# Fitting a nanobody to a DUF7079 protein, one side chain at a time

A surface that mixes oily and charged side chains poses an awkward chemical problem. Its aromatic rings and methionines benefit from being covered, but its charges and backbone polar groups give up water in the process and need new partners. Our target, a DUF7079 domain-containing protein from Bacteroidota, presents such a surface, built mostly from helices with an acidic loop alongside.

The binder is a 122-residue nanobody. All the structures and binding changes described here are computational predictions, not experimental observations.

Target sequence: MIPSVNIKERTPIWIALSDFYLDTELQDSDFRYIAKTILESPYTFDEIKSINKYEVFPVLQSNLMQPAGEWAGFNEKILIKAITDHLAARNRINTMMISISYARYGWMQEDYWERLEKMYTQMKKDQK

Starting nanobody: QVQLVESGGGLVQAGGSLRLSCAASGSVSSIGAVGWYRQAPGKQRELVAVITSRGEIAYADSVEGRSTISSDNAKNTVYLQLSSLKPEDTAVYYCNALTKLGRRPKDYSEYWGQGTQVTVSS

A model of the two together, with the target as the first chain:
């Protein structure tokens, strides 16, 4: 069982990370938006990676949800409900199954994570 | 454009060991992950182990502690070492490769070998 999750703080992160699962290739403007959302959040970049792996990936990688269209984002209310329902059902066994599934598919996100991290690092440096 | 050929299967006594090999040819530089799957008669195909091009490894619970996946990049071959074999391990073992086609995480192709039979007698 996941300890309490601050839904209000998490929601912008869930929505931003859901862009990794769209049918279209993300561009620099998309990474800039996601990086800005992360910088405005209370989370470290490592925590963002963990939120993707354990909270967003298990809901969206399996195609439990479909975006409204190729260029449309996921429905926010439906996305939030799917993630929160999944977290409420979390146990040790299905957490291990997430790790195995992420080993199989997660490497495919590597280019996106590299681009996001570069954008995040530059924007964080510019804030100082 | 990846071809996968499994070998190393056969008949073995319970408690024995086998090393399965998956030799890849074709556009092998695009392979991002190789997995071993197995399918026993009347059952669904199940994942056994995965190794990625970065060296990340994962095992299914059913074989953890009794299997080791490894790669020899010079030979474009992935190995699955099975030990302490049980009759329940009897299955056709398949090699699977996922290749990256583009920059999107969804741009991949999947390739399967023809399988190699492992039979564990009591």
């Amino acid at each position: 069982m996941i300890p309490s999750v601050n839904i209000k703080e998490r929601t912008p992160i869930w929505i931003a990370l859901s862009d990794f699962y769209l049918d279209t290739e993300l561009q620099d403007s998309d990474f800039r938006y996601i990086a800005k959302t992360i910088l405005e959040s209370p989370y470290t970049f490592d925590e963002i990676k963990s939120i993707n792996k354990y909270e967003v990936f298990p809901v969206l990688q399996s195609n439990l949800m479909q975006p409204a269209g190729e260029w449309a984002g996921f429905n926010e209310k439906i996305l939030i409900k799917a993630i929160t329902d999944h977290l409420a059902a979390r146990n040790r066994i299905n957490t291990m199954m997430i790790s195995i599934s992420y080993a199989r598919y997660g490497w495919m996100q590597e280019d996106y994570w590299e681009r996001l991290e570069k954008m995040y690092t530059q924007m964080k440096k510019d804030q100082k | 454009q990846v071809q996968l050929v499994e070998s190393g299967g056969g008949l073995v006594q319970a408690g024995g060991s086998l090393r399965l090999s998956c030799a890849a040819s074709g556009s092998v530089s695009s392979i991002g992950a190789v997995g071993w799957y197995r399918q026993a008669p009347g059952k669904q195909r199940e994942l056994v182990a995965v190794i990625t091009s970065r060296g990340e490894i994962a095992y299914a619970d059913s074989v953890e502690g009794r299997s080791t996946i490894s790669s020899d990049n010079a030979k474009n071959t992935v190995y699955l070492q099975l030990s302490s074999l049980k009759p329940e391990d009897t299955a056709v073992y398949y090699c699977n490769a996922l290749t990256k086609l583009g920059r999107r995480p969804k741009d991949y192709s999947e390739y399967w070998g023809q399988g190699t039979q492992v039979t564990v007698s009591s």

Residues are numbered sequentially along each chain, not by an antibody scheme. Each trial is compared with the parent sequence, meaning the best design up to that point.

## Trial 1: G32L

Changing the binder's G32, in CDR1, to leucine is predicted to weaken binding. The glycine only grazes the target's W107. Leucine could in principle cover more of that ring, but the variant has no reliable modelled pose, so its contacts are unknown. One possibility is that there is too little room for it.

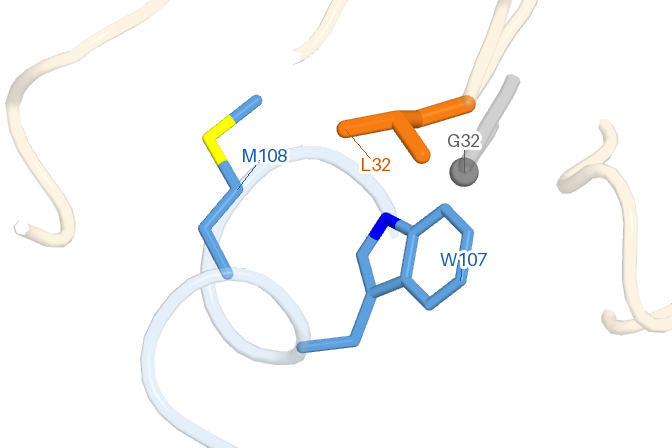
G32L near target W107 and M108, with the old side chain in gray, the new one in orange and target residues in blue. Only one of the repeated predictions is pictured each time, with dashes for its possible hydrogen bonds; a bond that most other predictions lack is treated as absent in the text.

## Trial 2: G32T

Threonine at the same position, G32T, is also computed to be unfavorable. It is smaller and more polar than leucine, yet the complex again cannot be placed with confidence. The two results hint that the cost lies in giving up glycine, which takes little space and allows unusual backbone angles.

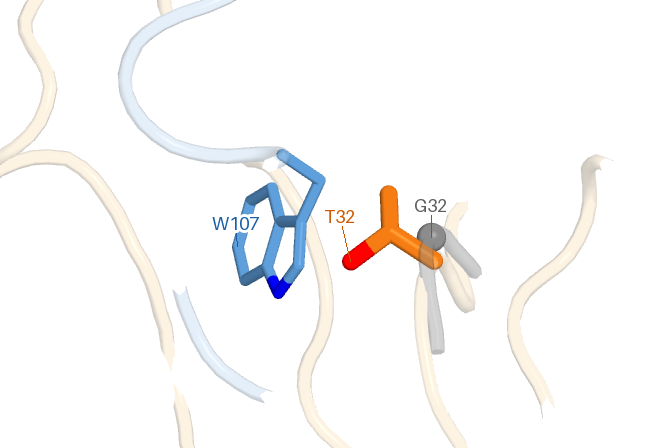
G32T beside target W107.

## Trial 3: R104E

R104E, a charge reversal in the binder's CDR3, is predicted to weaken binding. The arginine hydrogen-bonds to the backbone of target D23 and lies against D23, T24 and E25. Glutamate cannot donate that bond and would bring negative charge to an acidic loop. This is a plausible explanation, though there is no dependable pose to check it against.

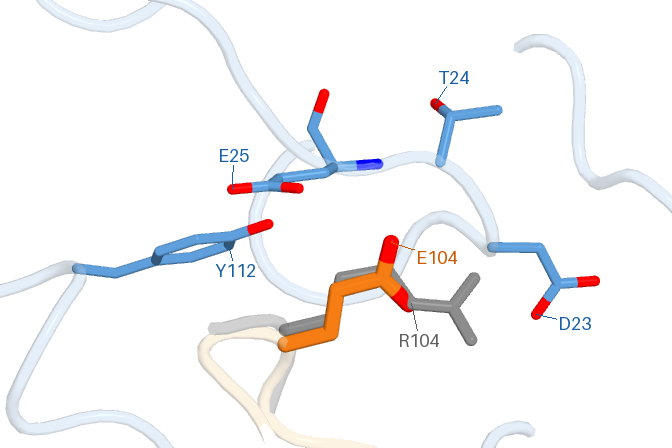
R104E with target D23, T24, E25 and Y112.

## Trial 4: R103Y

Next door in CDR3, R103Y is computed to be unfavorable. The binder's arginine rests on target E25 but also sits near the like charge of target R115. Tyrosine would remove both the repulsion from R115 and the attraction to E25. The attraction may matter more, but the variant's pose is too uncertain to say. The arginine stays.

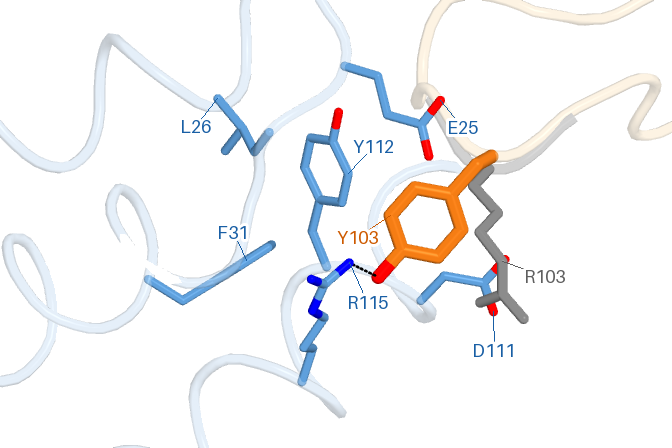
R103Y among target E25, L26, F31, D111, Y112 and R115.

## Trial 5: V50A

Trimming the binder's CDR2 with V50A is predicted to weaken binding. The valine makes only glancing contact with target A103 and R104, and the alanine variant yields no trustworthy pose. So light a contact does little to explain the result; valine may also support the nanobody's own structure.

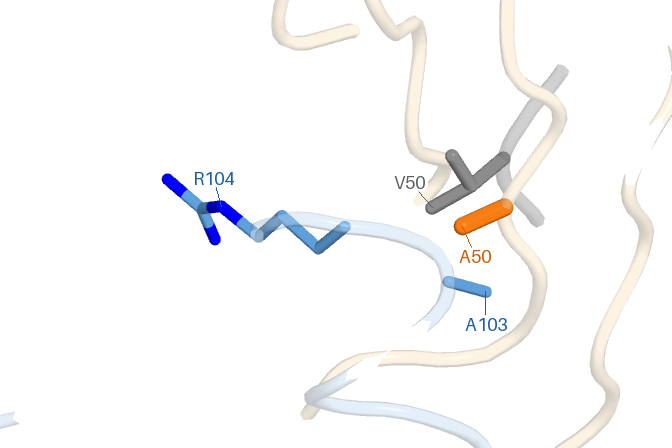
V50A next to target A103 and R104.

## Trial 6: T52N

T52N, also in CDR2, is computed to be strongly favorable. The binder's threonine just brushes target A103 and W107, whereas asparagine forms a hydrogen bond to the backbone of A103. Elsewhere, binder A33 gains contact with target R104, and binder R104 loses contact with target T24.

Asparagine carries its hydrogen-bond donor farther from the main chain than threonine does. That reach probably lets it meet a backbone carbonyl, a relatively rigid anchor on a helix. T52N joins the parent sequence.

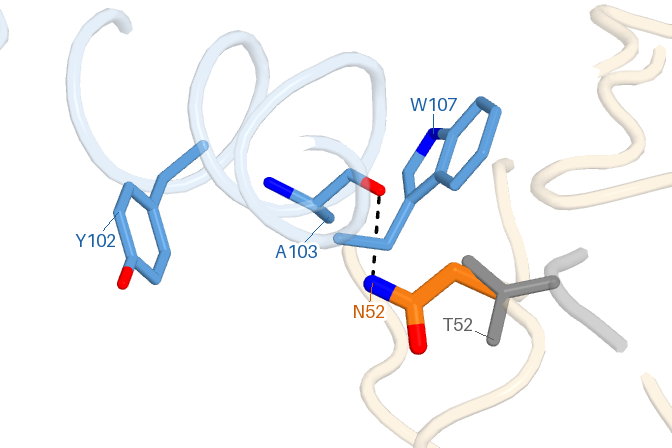
T52N with target Y102, A103 and W107.

## Trial 7: K106F

Replacing the binder's CDR3 lysine with phenylalanine, K106F, is predicted to strengthen binding. The lysine forms a salt bridge with target D23. The ring gives that up and nestles among target Y21, F57, Q61, Y105, M108 and Q109. Neighboring contacts adjust: binder K100 picks up target M108 as binder P105 leaves it, and binder R104 trades target E25 for T24.

A salt bridge near water often yields little, because both charges are already well solvated. Burying a ring among aromatic side chains and a methionine is likely worth more here. The parent sequence now carries T52N and K106F.

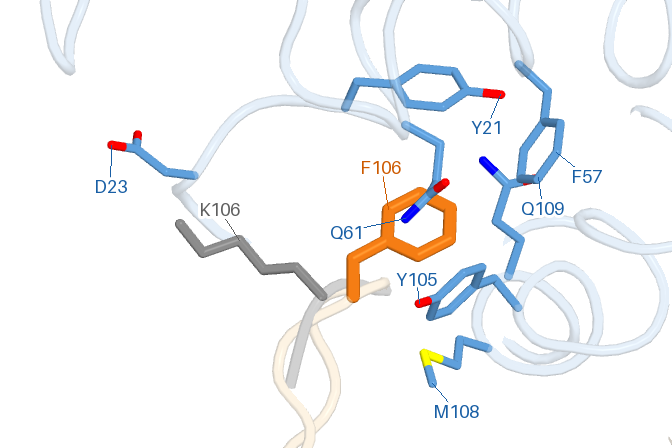
K106F with target Y21, D23, F57, Q61, Y105, M108 and Q109.

## Trial 8: S53V

S53V in CDR2 leaves predicted binding essentially unchanged. The binder's serine skims target W107, and valine sits more fully against it. An added hydrophobic contact is evidently not always a gain, perhaps because this one buries little surface. The parent sequence keeps serine.

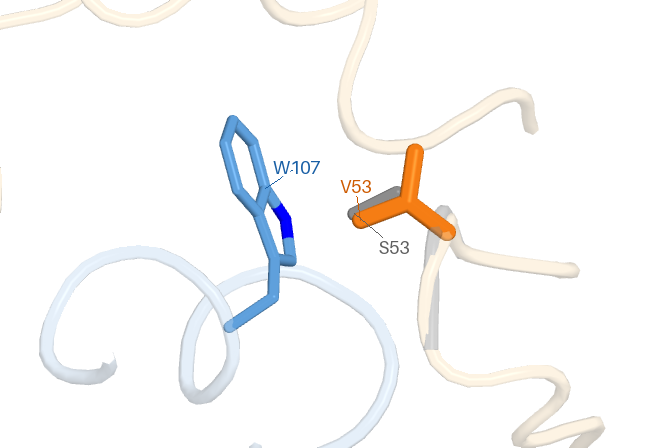
S53V beside target W107.

## Trial 9: F106R

Returning a positive charge to this CDR3 position with F106R is computed to be unfavorable. Arginine gives up the phenylalanine's whole cluster of partners and touches target L64 instead, without restoring the salt bridge to target D23. Binder R104 regains target E25, and binder P105 replaces K100 against target M108. The lost ring packing is the likeliest cost, so F106 remains.

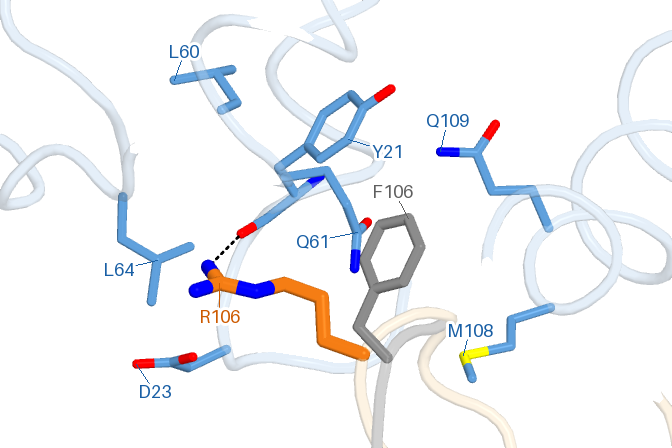
F106R with target Y21, D23, L60, Q61, L64, M108 and Q109.

## Trial 10: G32A

G32A adds only a methyl group to CDR1, and it is predicted to weaken binding sharply. The alanine does press on target W107, as does binder L98. Binder K100 also gains a salt bridge to target D111, and binder R104 touches target E25. However, binder N52 loses W107, binder R54 loses its salt bridge to target E110, and L98 leaves target M108.

Even the smallest addition seems to disturb how the loops sit around the tryptophan, and the change is dropped.

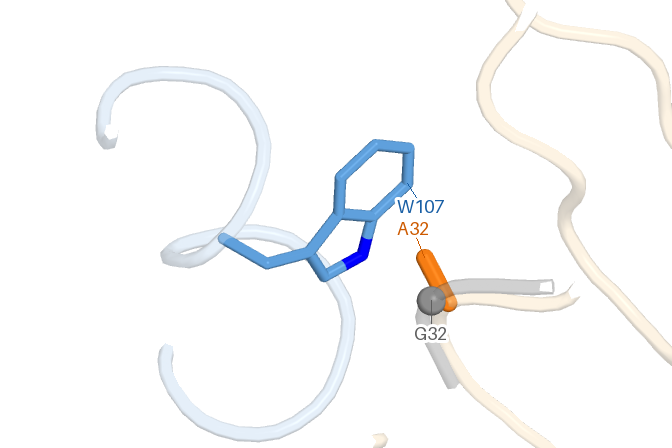
G32A beside target W107.

## Trial 11: G32K

Lysine at that position, G32K, is computed to be strongly unfavorable. Unlike glycine, it lies against target W107 and forms a salt bridge with target E110. Binder Y108 also reaches W107, and binder K100 pairs with target D111. Meanwhile, binder A33, N52 and R54 all lose contact with W107.

The new residue looks well matched on its own but appears to displace its neighbors. Leucine, threonine, alanine and lysine all fare worse than glycine, which suggests that this position needs glycine's small size or backbone freedom.

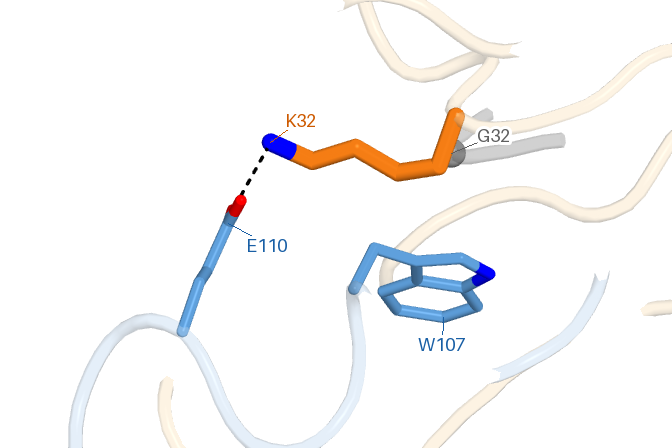
G32K with target W107 and E110.

## Trial 12: S109A

With S109A in CDR3, predicted binding stays about the same. Neither the binder's serine nor the alanine makes lasting contact with the target, so the hydroxyl appears dispensable. The parent sequence is unchanged.

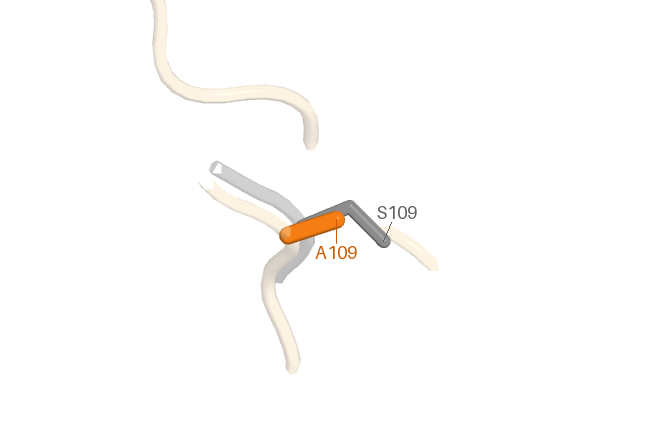
S109A, with no target residue close enough to be drawn.

## Trial 13: R54K

The CDR2 change R54K is computed to be roughly neutral. Arginine and lysine both lie against target W107 and form a salt bridge with target E110, and lysine also packs against that glutamate. A long chain ending in a positive charge seems sufficient. The parent sequence retains arginine.

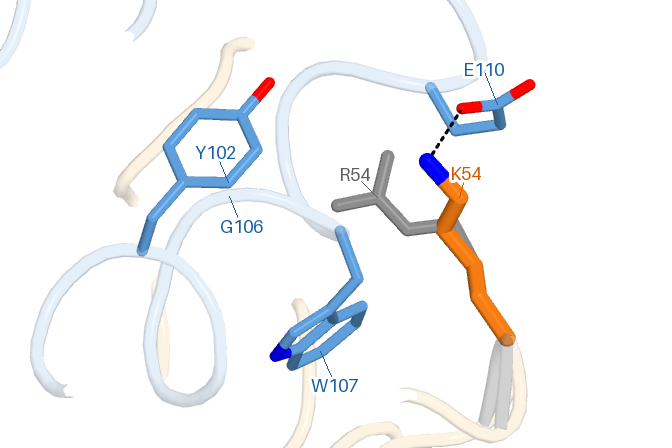
R54K with target Y102, G106, W107 and E110.

## Trial 14: K100V

Shortening the binder's CDR3 lysine with K100V is predicted to weaken binding. Lysine spans target W107 and M108, while valine reaches only W107. Although valine is more hydrophobic, lysine's long hydrocarbon stem probably covers this surface better. Losing a positive charge near target D111 may contribute too. K100 is kept.

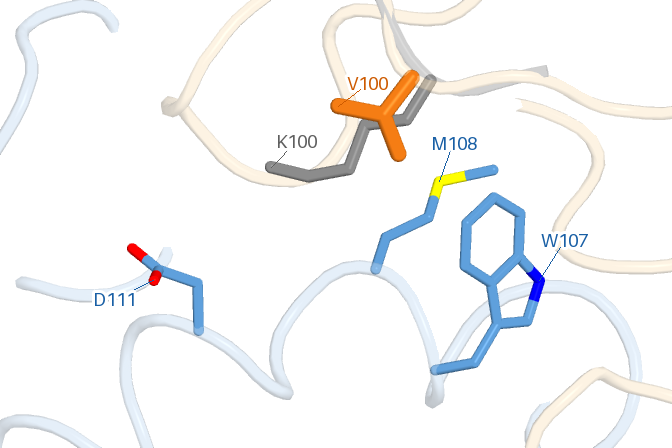
K100V with target W107, M108 and D111.

## Trial 15: F106L

F106L keeps this CDR3 position hydrophobic and is computed to be unfavorable. Leucine holds on to target Y21 and adds L64, but loses F57, Q61, Y105, M108 and Q109. Binder L98 and K100 also leave target M108. In exchange, binder P105 touches M108, and binder R104 gains target E25 and a hydrogen bond to the backbone of target L22.

Phenylalanine outperforms lysine, arginine and leucine here, which suggests that the size and flat shape of its ring matter beyond hydrophobicity alone.

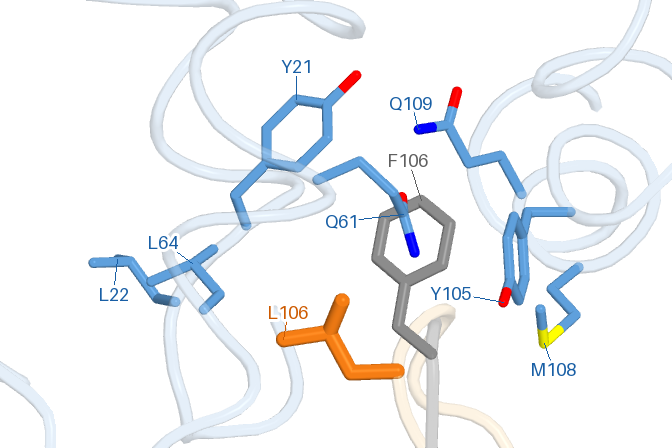
F106L with target Y21, L22, Q61, L64, Y105, M108 and Q109.

## The resulting design

The best design carries T52N and K106F. It is predicted to bind far more strongly than the starting nanobody, and its interface is modelled with confidence.

Final nanobody: QVQLVESGGGLVQAGGSLRLSCAASGSVSSIGAVGWYRQAPGKQRELVAVINSRGEIAYADSVEGRSTISSDNAKNTVYLQLSSLKPEDTAVYYCNALTKLGRRPFDYSEYWGQGTQVTVSS

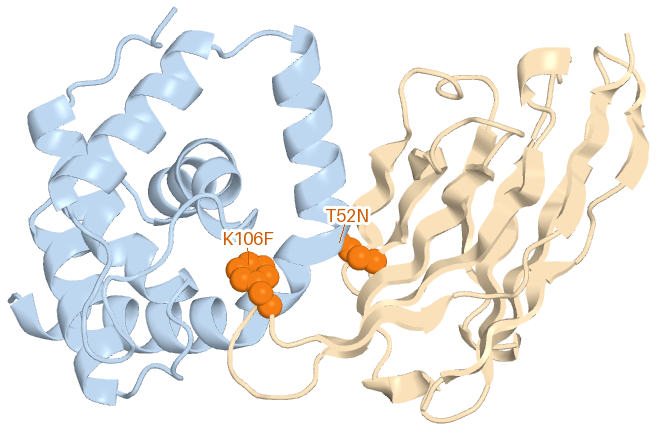
The whole final complex, with the target in pale blue, the binder in pale orange and the side chains that differ from the start as orange spheres.

## What this target wants from a binder

The predictions favor asparagine at binder position 52, bonding to the backbone of target A103, and an aromatic ring at 106, among target Y21, F57, Y105 and M108. They also favor keeping binder R103 and R104 at the target's acidic loop, and V50 beside target A103, although the alternatives there gave uncertain poses.

Around target W107, the preference is for long, positively charged side chains: lysine at binder position 100, reaching target M108, and arginine or lysine at 54, pairing with target E110. Binder positions 53 and 109 tolerate the changes tried. In the model, binder Y37, N96 and E110 hold target R104, while binder L47, A58, L98 and Y108 supply packing, but these positions remain untested.

The predictions argue against replacing binder G32, shrinking V50 or K100, making position 104 acidic, or exchanging the ring at 106 for a charged or aliphatic chain. They favor new contacts that leave the existing arrangement around target W107 intact.